Fitting a Minibinder to Diaminopimelate Epimerase

How can a small protein hold on to a surface rich in lysine and arginine, with aromatic rings, a proline and a few glutamates among them? Charged groups and exposed backbone are well solvated, so a binder that displaces their water must offer something in return. The surface here belongs to diaminopimelate epimerase from the bacterial FCB group, and the binder is a helical protein of 77 residues.

Target sequence: MQLKFFKMTGAGNDFIMFDNRSGKIKDPVDLARYVCDRHFGVGADGIILIEKSELADFKMVYFNSDGSFGGMCGNGGRCIAKLAYQLGLVDRKMKFEANGKIYKAEILDHENVRLWLPMPKFKKFNLPLKLGKRIYKAHFVDTGAPHLVLFTEDNDIEDIEQINVNQLGRKLRFHPYFENGTNVNFVSIIDKDTIRMRTYERGVEGETLACGTGSVASVITSVEVKGLKPLVKVKTTSGETLLVNYRNKGERGFVYLEGSAKIICEGKLTYHDK

Starting binder: MNEEEIKRIFQYMTPQEKEQFLYLQEYSAGMIAEIADPKSSEEEKKLARILLDKSLKTMNSLLIKNKKRMEEMEAKQ

Predicted complex (target, then binder):
């Protein structure tokens, strides 16, 4: 069959997007493996389907390039919000369902999307994490995904740019304290409203250019442990600065992430549904 | 559970589960060595015992999960 697609990026995380409100895509797992291949397909980190929802304006269904279910991703969430708006499905303010939860998004301008994310379910600060004889001072935040946060200033790391993130991140990612593993975020505080961060992502098993939920976890930790202002600029390896607003006000608390979402190209591809 | 059974169960683990299991095996060996080292302080030994316990529990959880998976897959043959 012929499938209309959009290739999109959110801070260097790329997706092949499909409007599947008709339900004509029967095997998205196989489609993900086919289309995401960089040499035999279009090439992307995953696919995202727009589907019908009874609870919200639409449903986000996300698969990683290997066909595994991706759940919810902050970069992907911004991308689907922009696409839904571009297709005329929604107004600038919208709600969508993903992985059993409702998310709000707002189109701010041509490039930028605000995405409201769940408040953290669990936080534990000042964990001593032993690797050999060395003890790292780390913080844990569950934003719907497990995130470890380490401040360079608390761990004798002079320059965040010189960290071997793939090597040290991997050791912490598999640290026995975390039965199901964790994402690992290294954070250098630039000033009272700005941080630089680098992330080793569980599942990717390497450093990524930007991590939306990692940015949220890092900002939560920076505000709560280091006293930063609630509205924080996050300098990522992608070269994009994300914006996170974290307001810990009990039932009135919220967190949102702002960043870009861009349509790189669109086209049609041939797919043989088996 | 003996070594031969562990090797069989290991073959049913996903690639990420295999990597985790091997990493925790090495980590556990390191914690055992630290506990046995007379140069280790009592505070260091206490932390190492806690982490060893967590490591062994995670390894066992992987074995239990994949033993069940192995038995189900072998029953279909």
């Amino acid at each position: 069959m012929q499938l209309k697609f959009f290739k999109m990026t959110g801070a260097g995380n790329d997706f092949i997007m499909f409007d599947n409100r008709s339900g004509k895509i029967k095997d998205p797992v196989d489609l993900a493996r086919y289309v995401c291949d960089r040499h035999f397909g279009v090439g992307a980190d995953g696919i995202i389907l727009i589907e019908k929802s009874e609870l919200a304006d639409f449903k986000m269904v996300y698969f990683n390039s290997d066909g595994s279910f991706g759940g919810m991703c902050g970069n992907g969430g911004r991308c689907i919000a922009k696409l839904a708006y571009q297709l005329g499905l929604v107004d600038r303010k919208m709600k969508f369902e993903a992985n059993g939860k409702i998310y709000k998004a707002e189109i701010l301008d041509h490039e930028n999307v605000r995405l409201w994310l769940p408040m953290p379910k669990f936080k534990k600060f000042n964990l001593p994490l032993k690797l050999g004889k060395r003890i790292y001072k780390a913080h844990f935040v569950d934003t719907g995904a497990p995130h470890l946060v380490l401040f360079t200033e608390d761990n004798d790391i002079e320059d965040i740019e010189q960290i071997n993130v793939n090597q040290l991140g991997r050791k912490l990612r598999f640290h026995p304290y975390f039965e199901n593993g964790t994402n690992v975020n290294f954070v250098s505080i630039i000033d009272k409203d700005t941080i630089r961060m680098r992330t080793y992502e569980r599942g990717v098993e390497g450093e990524t250019l930007a991590c939306g939920t990692g940015s949220v976890a890092s900002v939560i930790t920076s505000v709560e442990v280091k006293g930063l202002k609630p509205l924080v600029k996050v300098k990522t390896t992608s070269g994009e600065t994300l914006l996170v607003n974290y307001r810990n006000k009990g039932e009135r608390g919220f967190v949102y992430l702002e960043g870009s979402a861009k349509i790189i190209c669109e086209g049609k591809l041939t797919y043989h549904d088996k | 559970m003996n070594e031969e059974e562990i090797k069989r169960i290991f073959q049913y683990m996903t690639p990420q589960e295999k990597e985790q299991f091997l990493y925790l095996q090495e980590y556990s060996a390191g914690m055992i060595a630290e506990i046995a080292d007379p140069k280790s302080s009592e505070e260091e030994k206490k932390l190492a015992r806690i982490l060893l316990d967590k490591s062994l529990k995670t390894m066992n959880s992987l074995l239990i999960k994949n033993k069940k998976r192995m038995e189900e897959m072998e029953a279909k043959q």

Every structure and outcome below comes from computation, with nothing measured in a laboratory. The binder's second and third helices face a target strand carrying Lys130, a helix carrying Arg170 to Phe174, and the loop from His175 to Gly181. Each step mutates the binder and is compared with the current lead, initially the starting design.

Step 1. Problem: Binder Tyr27 hydrogen-bonds to target His175 and the Lys130 backbone and rests on Pro176, while binder Leu51 lies against Lys130 and His175. Does the binder bind better with Tyr27Gln/Leu51Gln? Solution: No, it is predicted to bind worse, and the lead stays. No reliable pose emerges. Glutamine probably replaces ring and leucine packing poorly, though the two effects cannot be separated.

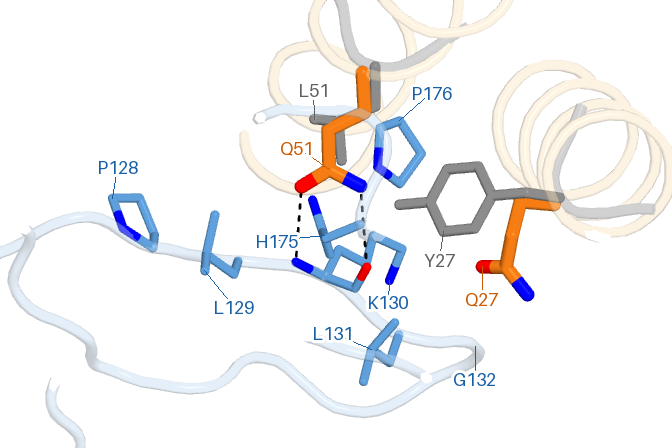
Tyr27Gln/Leu51Gln near target Lys130, His175 and Pro176, with old side chains gray, new ones orange and target residues blue. Only one of the repeated predictions is pictured each time, with dashes for its possible hydrogen bonds; some don't hold up in repeat predictions, and the text doesn't count them.

Step 2. Problem: Rate Tyr27His, which alters only the tyrosine linking target Lys130, His175 and Pro176, as positive, negative or null for affinity. Solution: Strongly negative, by prediction, so it is dropped. The binder's placement becomes uncertain. Histidine's shorter ring probably cannot reach the partners that tyrosine does.

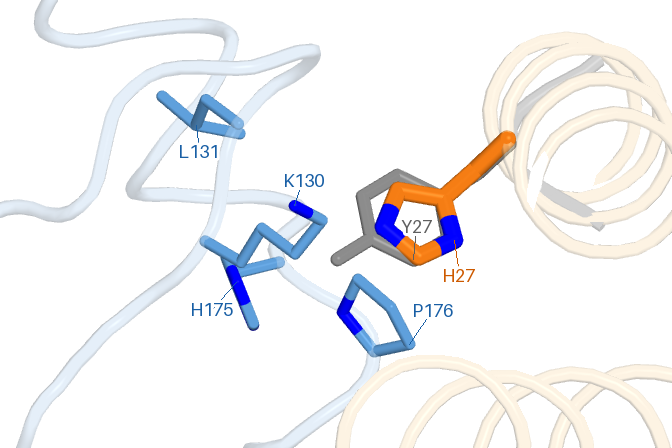
Tyr27His beside target Lys130, His175 and Pro176.

Step 3. Problem: Binder Leu51 touches target Lys130 and His175. Does Leu51Arg make a better or a worse binder? Solution: A far worse one is predicted, and the lead stands. The model settles on no trustworthy pose, plausibly because a positive charge now sits beside Lys130.

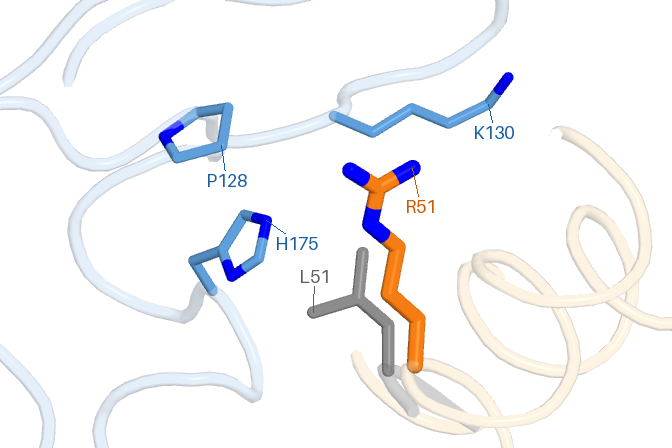
Leu51Arg beside target Lys130 and His175.

Step 4. Problem: Binder Leu24 rests on target Pro176. Does Leu24Met weaken or strengthen the grip? Solution: Neither; the modelled grip is essentially unchanged, and leucine stays. Methionine touches both Pro176 and Phe174, while binder Thr58 loses its contact with Glu179. Either nonpolar chain seems able to cover the proline.

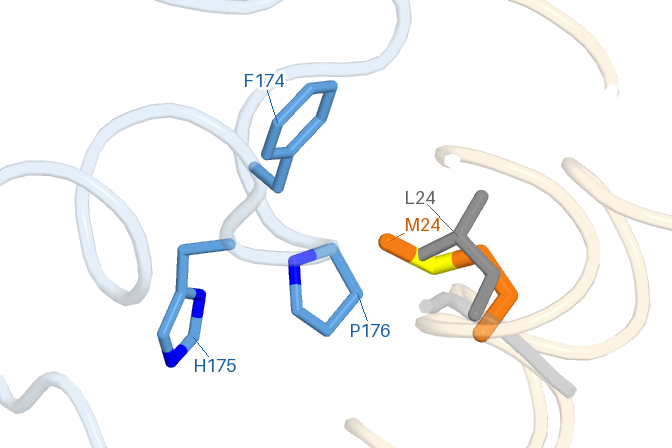
Leu24Met with target Phe174 and Pro176.

Step 5. Problem: Binder Tyr23 lies on target Lys171 and Phe174 and hydrogen-bonds to the Lys171 backbone; Tyr27 bonds to His175 and the Lys130 backbone. Up, down or flat: how does Tyr23Asn/Tyr27Phe affect binding? Solution: Down, in the prediction, so neither mutation is kept. No dependable pose results. Losing the Tyr27 hydroxyl may matter, but this pair does not isolate it.

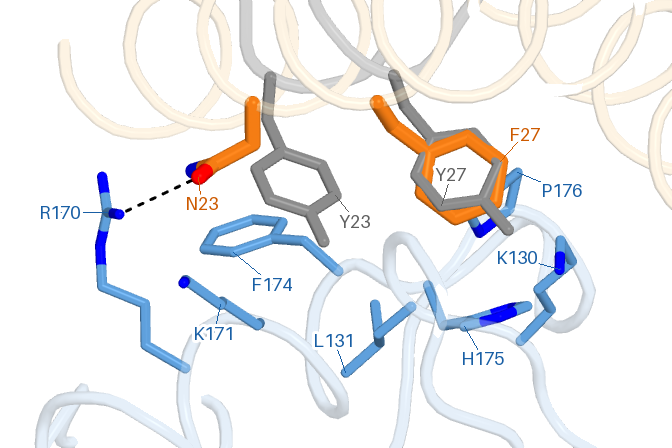
Tyr23Asn/Tyr27Phe near target Lys130, Lys171, Phe174 and His175.

Step 6. Problem: Binder Leu24 covers target Pro176. Does the binder bind better with Leu24Arg? Solution: No, computed binding is worse, and leucine remains. The complex cannot be placed with confidence. Since methionine is tolerated, the likely trouble is a charged group against the nonpolar proline ring.

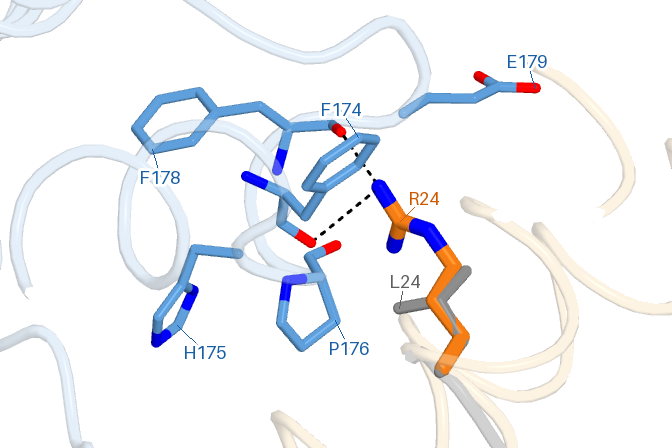
Leu24Arg near target Phe174, His175 and Pro176.

Step 7. Problem: Binder Tyr23 contacts target Lys171 and Phe174, and Leu51 contacts Lys130 and His175. Rate Tyr23Gly/Leu51Met as positive, negative or null for predicted affinity. Solution: Null, most likely, and the lead is unchanged. Gly23 makes no lasting contact, and Met51 touches only Lys130. Binder Tyr27, Met31 and Glu34 gain contacts with target Leu131, Gly132 and Lys133 respectively, while the Tyr27 bond to His175 and the packing of binder Lys54 on Pro176 disappear. Tyr23 seems dispensable in this combination, perhaps because the interface readjusts.

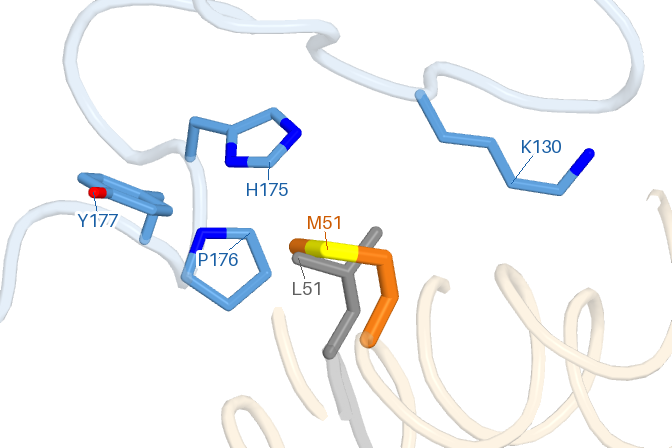
Leu51Met near target Lys130, His175 and Pro176.

Step 8. Problem: Binder Tyr23 bonds to the target's Lys171 backbone, and Glu34 forms a salt bridge with Lys130. Does Tyr23Phe/Glu34Lys give a better or a worse binder? Solution: A worse binder is expected, so the pair is discarded. The pose is unresolved. Given step 7, suspicion falls on setting a lysine against Lys130, although that mutation is not tested alone.

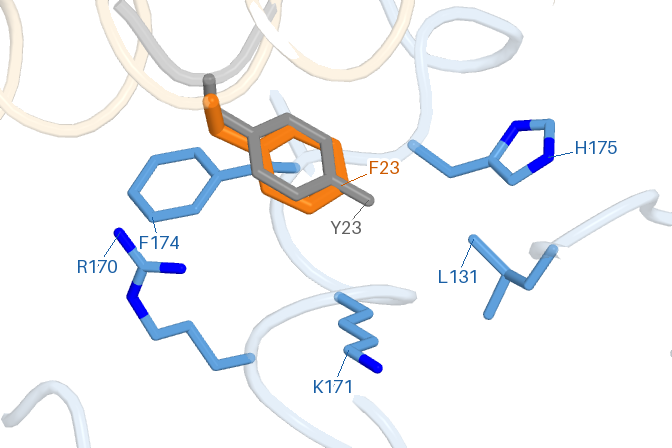
Tyr23Phe near target Arg170, Lys171 and Phe174.

Step 9. Problem: Binder Glu19 forms a salt bridge with target Arg170, Gln20 bonds to the Glu179 backbone, and both touch Phe174. Does Glu19Asp/Gln20Arg weaken or strengthen the grip? Solution: It strengthens the predicted grip, and this design becomes the current lead. Asp19 keeps the salt bridge, and both residues still touch Phe174. Arg20 hydrogen-bonds to the backbone of Phe174, His175, Phe178 and Glu179. Binder Tyr27 gains packing on His175, while Thr58 slips from Glu179. Arginine's broad, donor-rich tip plausibly suits the loop's carbonyls, but the gain belongs to the pair.

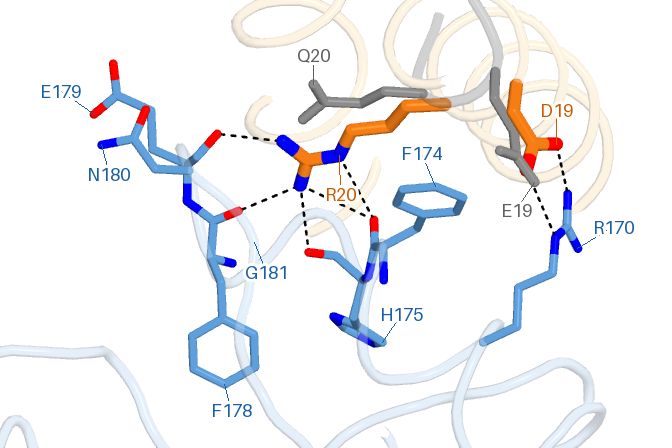
Glu19Asp/Gln20Arg with target Arg170, Phe174, His175, Phe178 and Glu179.

Step 10. Problem: Binder Arg20 bonds to the target backbone around Phe174 to Glu179, and Tyr27 joins Lys130, His175 and Pro176. Does Arg20Lys/Tyr27Leu send binding up, down or flat? Solution: Sharply down, as modelled, and the lead holds. No convincing pose is found. Lysine keeps the charge without arginine's spread of donors, and leucine lacks both ring and hydroxyl; either could be responsible.

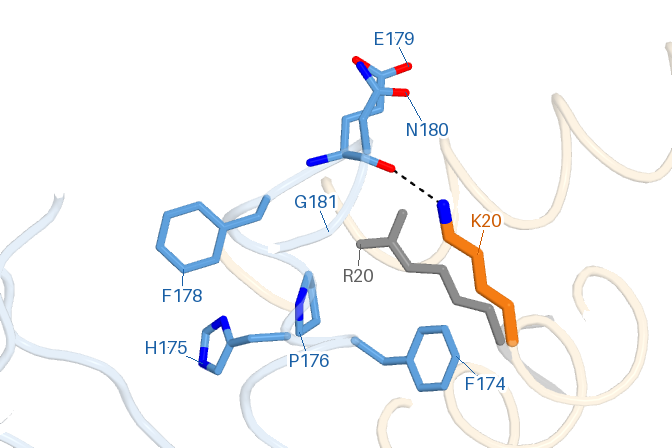
Arg20Lys near target Phe174, His175, Phe178 and Glu179.

Step 11. Problem: Binder Met31 leans on target Lys130, whereas Ile50 has no consistent target contact. Does the binder bind better with Met31Ser/Ile50Glu? Solution: No, predicted binding is about the same, and neither is adopted. Neither new residue holds a contact. Binder Tyr23 gains His175, and Leu51 loses Lys130. The Met31 contact appears to be peripheral.

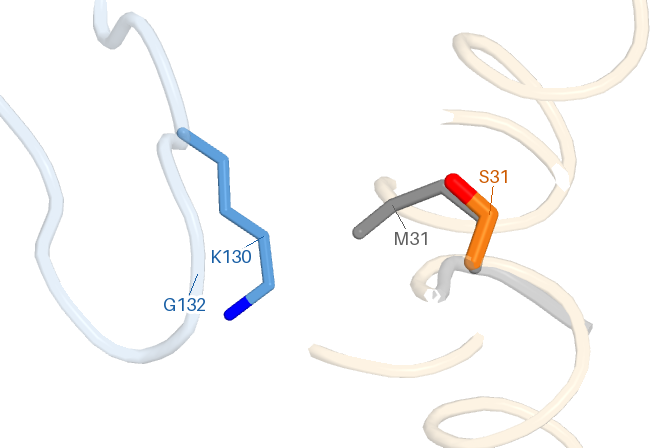
Met31Ser near target Lys130 and Gly132.

Step 12. Problem: Binder Leu47 packs against target Lys130. Rate Leu47Glu as positive, negative or null for affinity. Solution: Strongly negative in the model, so leucine stays. The binder has no well-defined pose. A salt bridge might seem likely, but leucine probably covers the hydrocarbon stem of the lysine, where a carboxylate would lose water without adequate return.

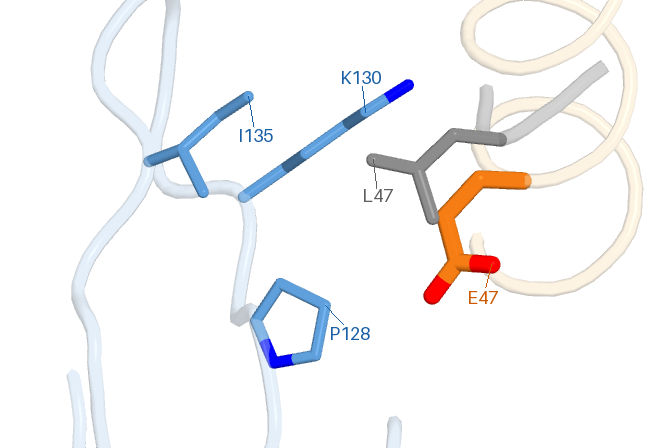
Leu47Glu near target Pro128, Lys130 and Ile135.

Step 13. Problem: Binder Arg20 touches target Phe174 and bonds to the neighboring backbone. Does Arg20Leu make a better or a worse binder? Solution: A far worse binder, the prediction says, and arginine is retained. The docking becomes unreliable. Leucine cannot donate side-chain hydrogen bonds, so this single mutation supports the importance of those backbone interactions.

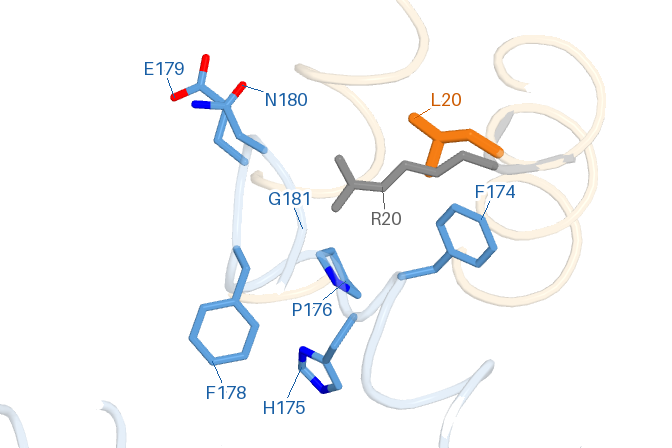
Arg20Leu near target Phe174, His175, Phe178 and Glu179.

Step 14. Problem: In the current lead, binder Thr58 only grazes target Pro176 and Glu179. Does Thr58Ile weaken or strengthen the grip? Solution: It greatly strengthens the computed grip and is carried forward. Ile58 packs against both residues. The larger nonpolar chain probably fills space beside the proline ring and the glutamate's stem.

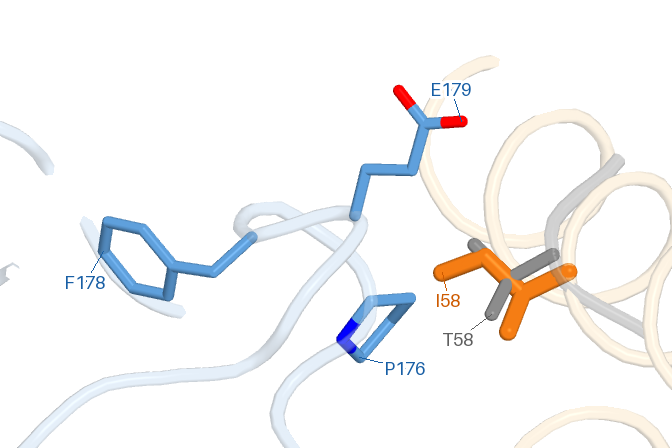
Thr58Ile with target Pro176, Phe178 and Glu179.

Step 15. Problem: Binder Gln16 hydrogen-bonds to target Arg173 and touches Glu205. Up, down or flat with Gln16Thr? Solution: Predicted binding goes up, giving a new lead. Thr16 packs on Phe174 and Glu205, although the Arg173 bond is gone, as is binder Tyr23's bond to the Lys171 backbone. A snug fit may be worth more here than exposed hydrogen bonds.

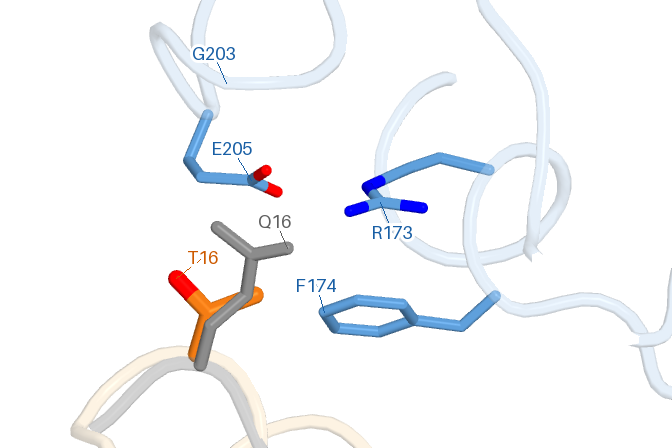
Gln16Thr with target Arg173, Phe174 and Glu205.

Step 16. Problem: Binder Thr16 sits against target Phe174 and Glu205. Does the binder bind better with Thr16Tyr? Solution: No, it is expected to bind worse, so threonine stays. Tyr16 merely brushes Glu205 and leaves Phe174, though binder Tyr23 regains its Lys171 bond and Leu51 packs on His175. The ring is probably too bulky to sit where threonine does.

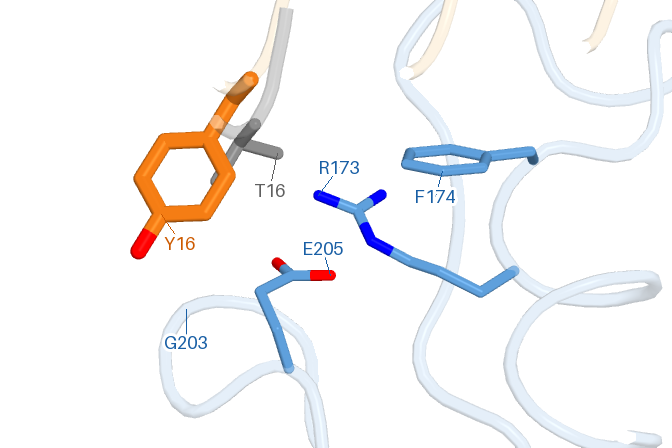
Thr16Tyr near target Arg173, Phe174 and Glu205.

The best design overall comes from step 15 and carries Gln16Thr/Glu19Asp/Gln20Arg/Thr58Ile. It is predicted to bind far better than the starting design, with a confidently modelled interface.

Final binder: MNEEEIKRIFQYMTPTEKDRFLYLQEYSAGMIAEIADPKSSEEEKKLARILLDKSLKIMNSLLIKNKKRMEEMEAKQ

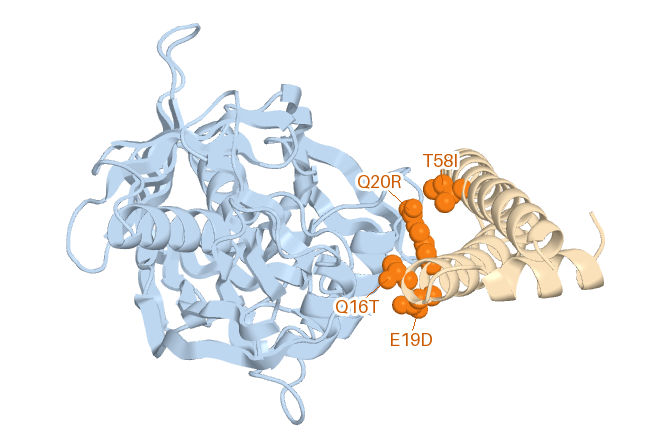
The final complex, with the target pale blue, the binder pale orange and side chains that differ from the start as orange spheres.

What does this target want from a binder? The predictions favor arginine at binder position 20, bonded to the target backbone from Phe174 into the loop, and tyrosine at 27, spanning the Lys130 backbone and Pro176. They favor nonpolar side chains around target Pro176 (leucine or methionine at 24, isoleucine at 58) and along Lys130 (leucine at 47, leucine or perhaps methionine at 51), with a compact threonine at 16 against Phe174. Acidic residues at binder positions 19 and 34 meet target Arg170 and Lys130/Lys133, though neither is tested alone. Binder positions 23, 31 and 50 look more forgiving, judging from paired mutations. The predictions disfavor arginine at 24 or 51, glutamate at 47, leucine at 20, a bulky ring at 16, and every tested design that replaces Tyr27.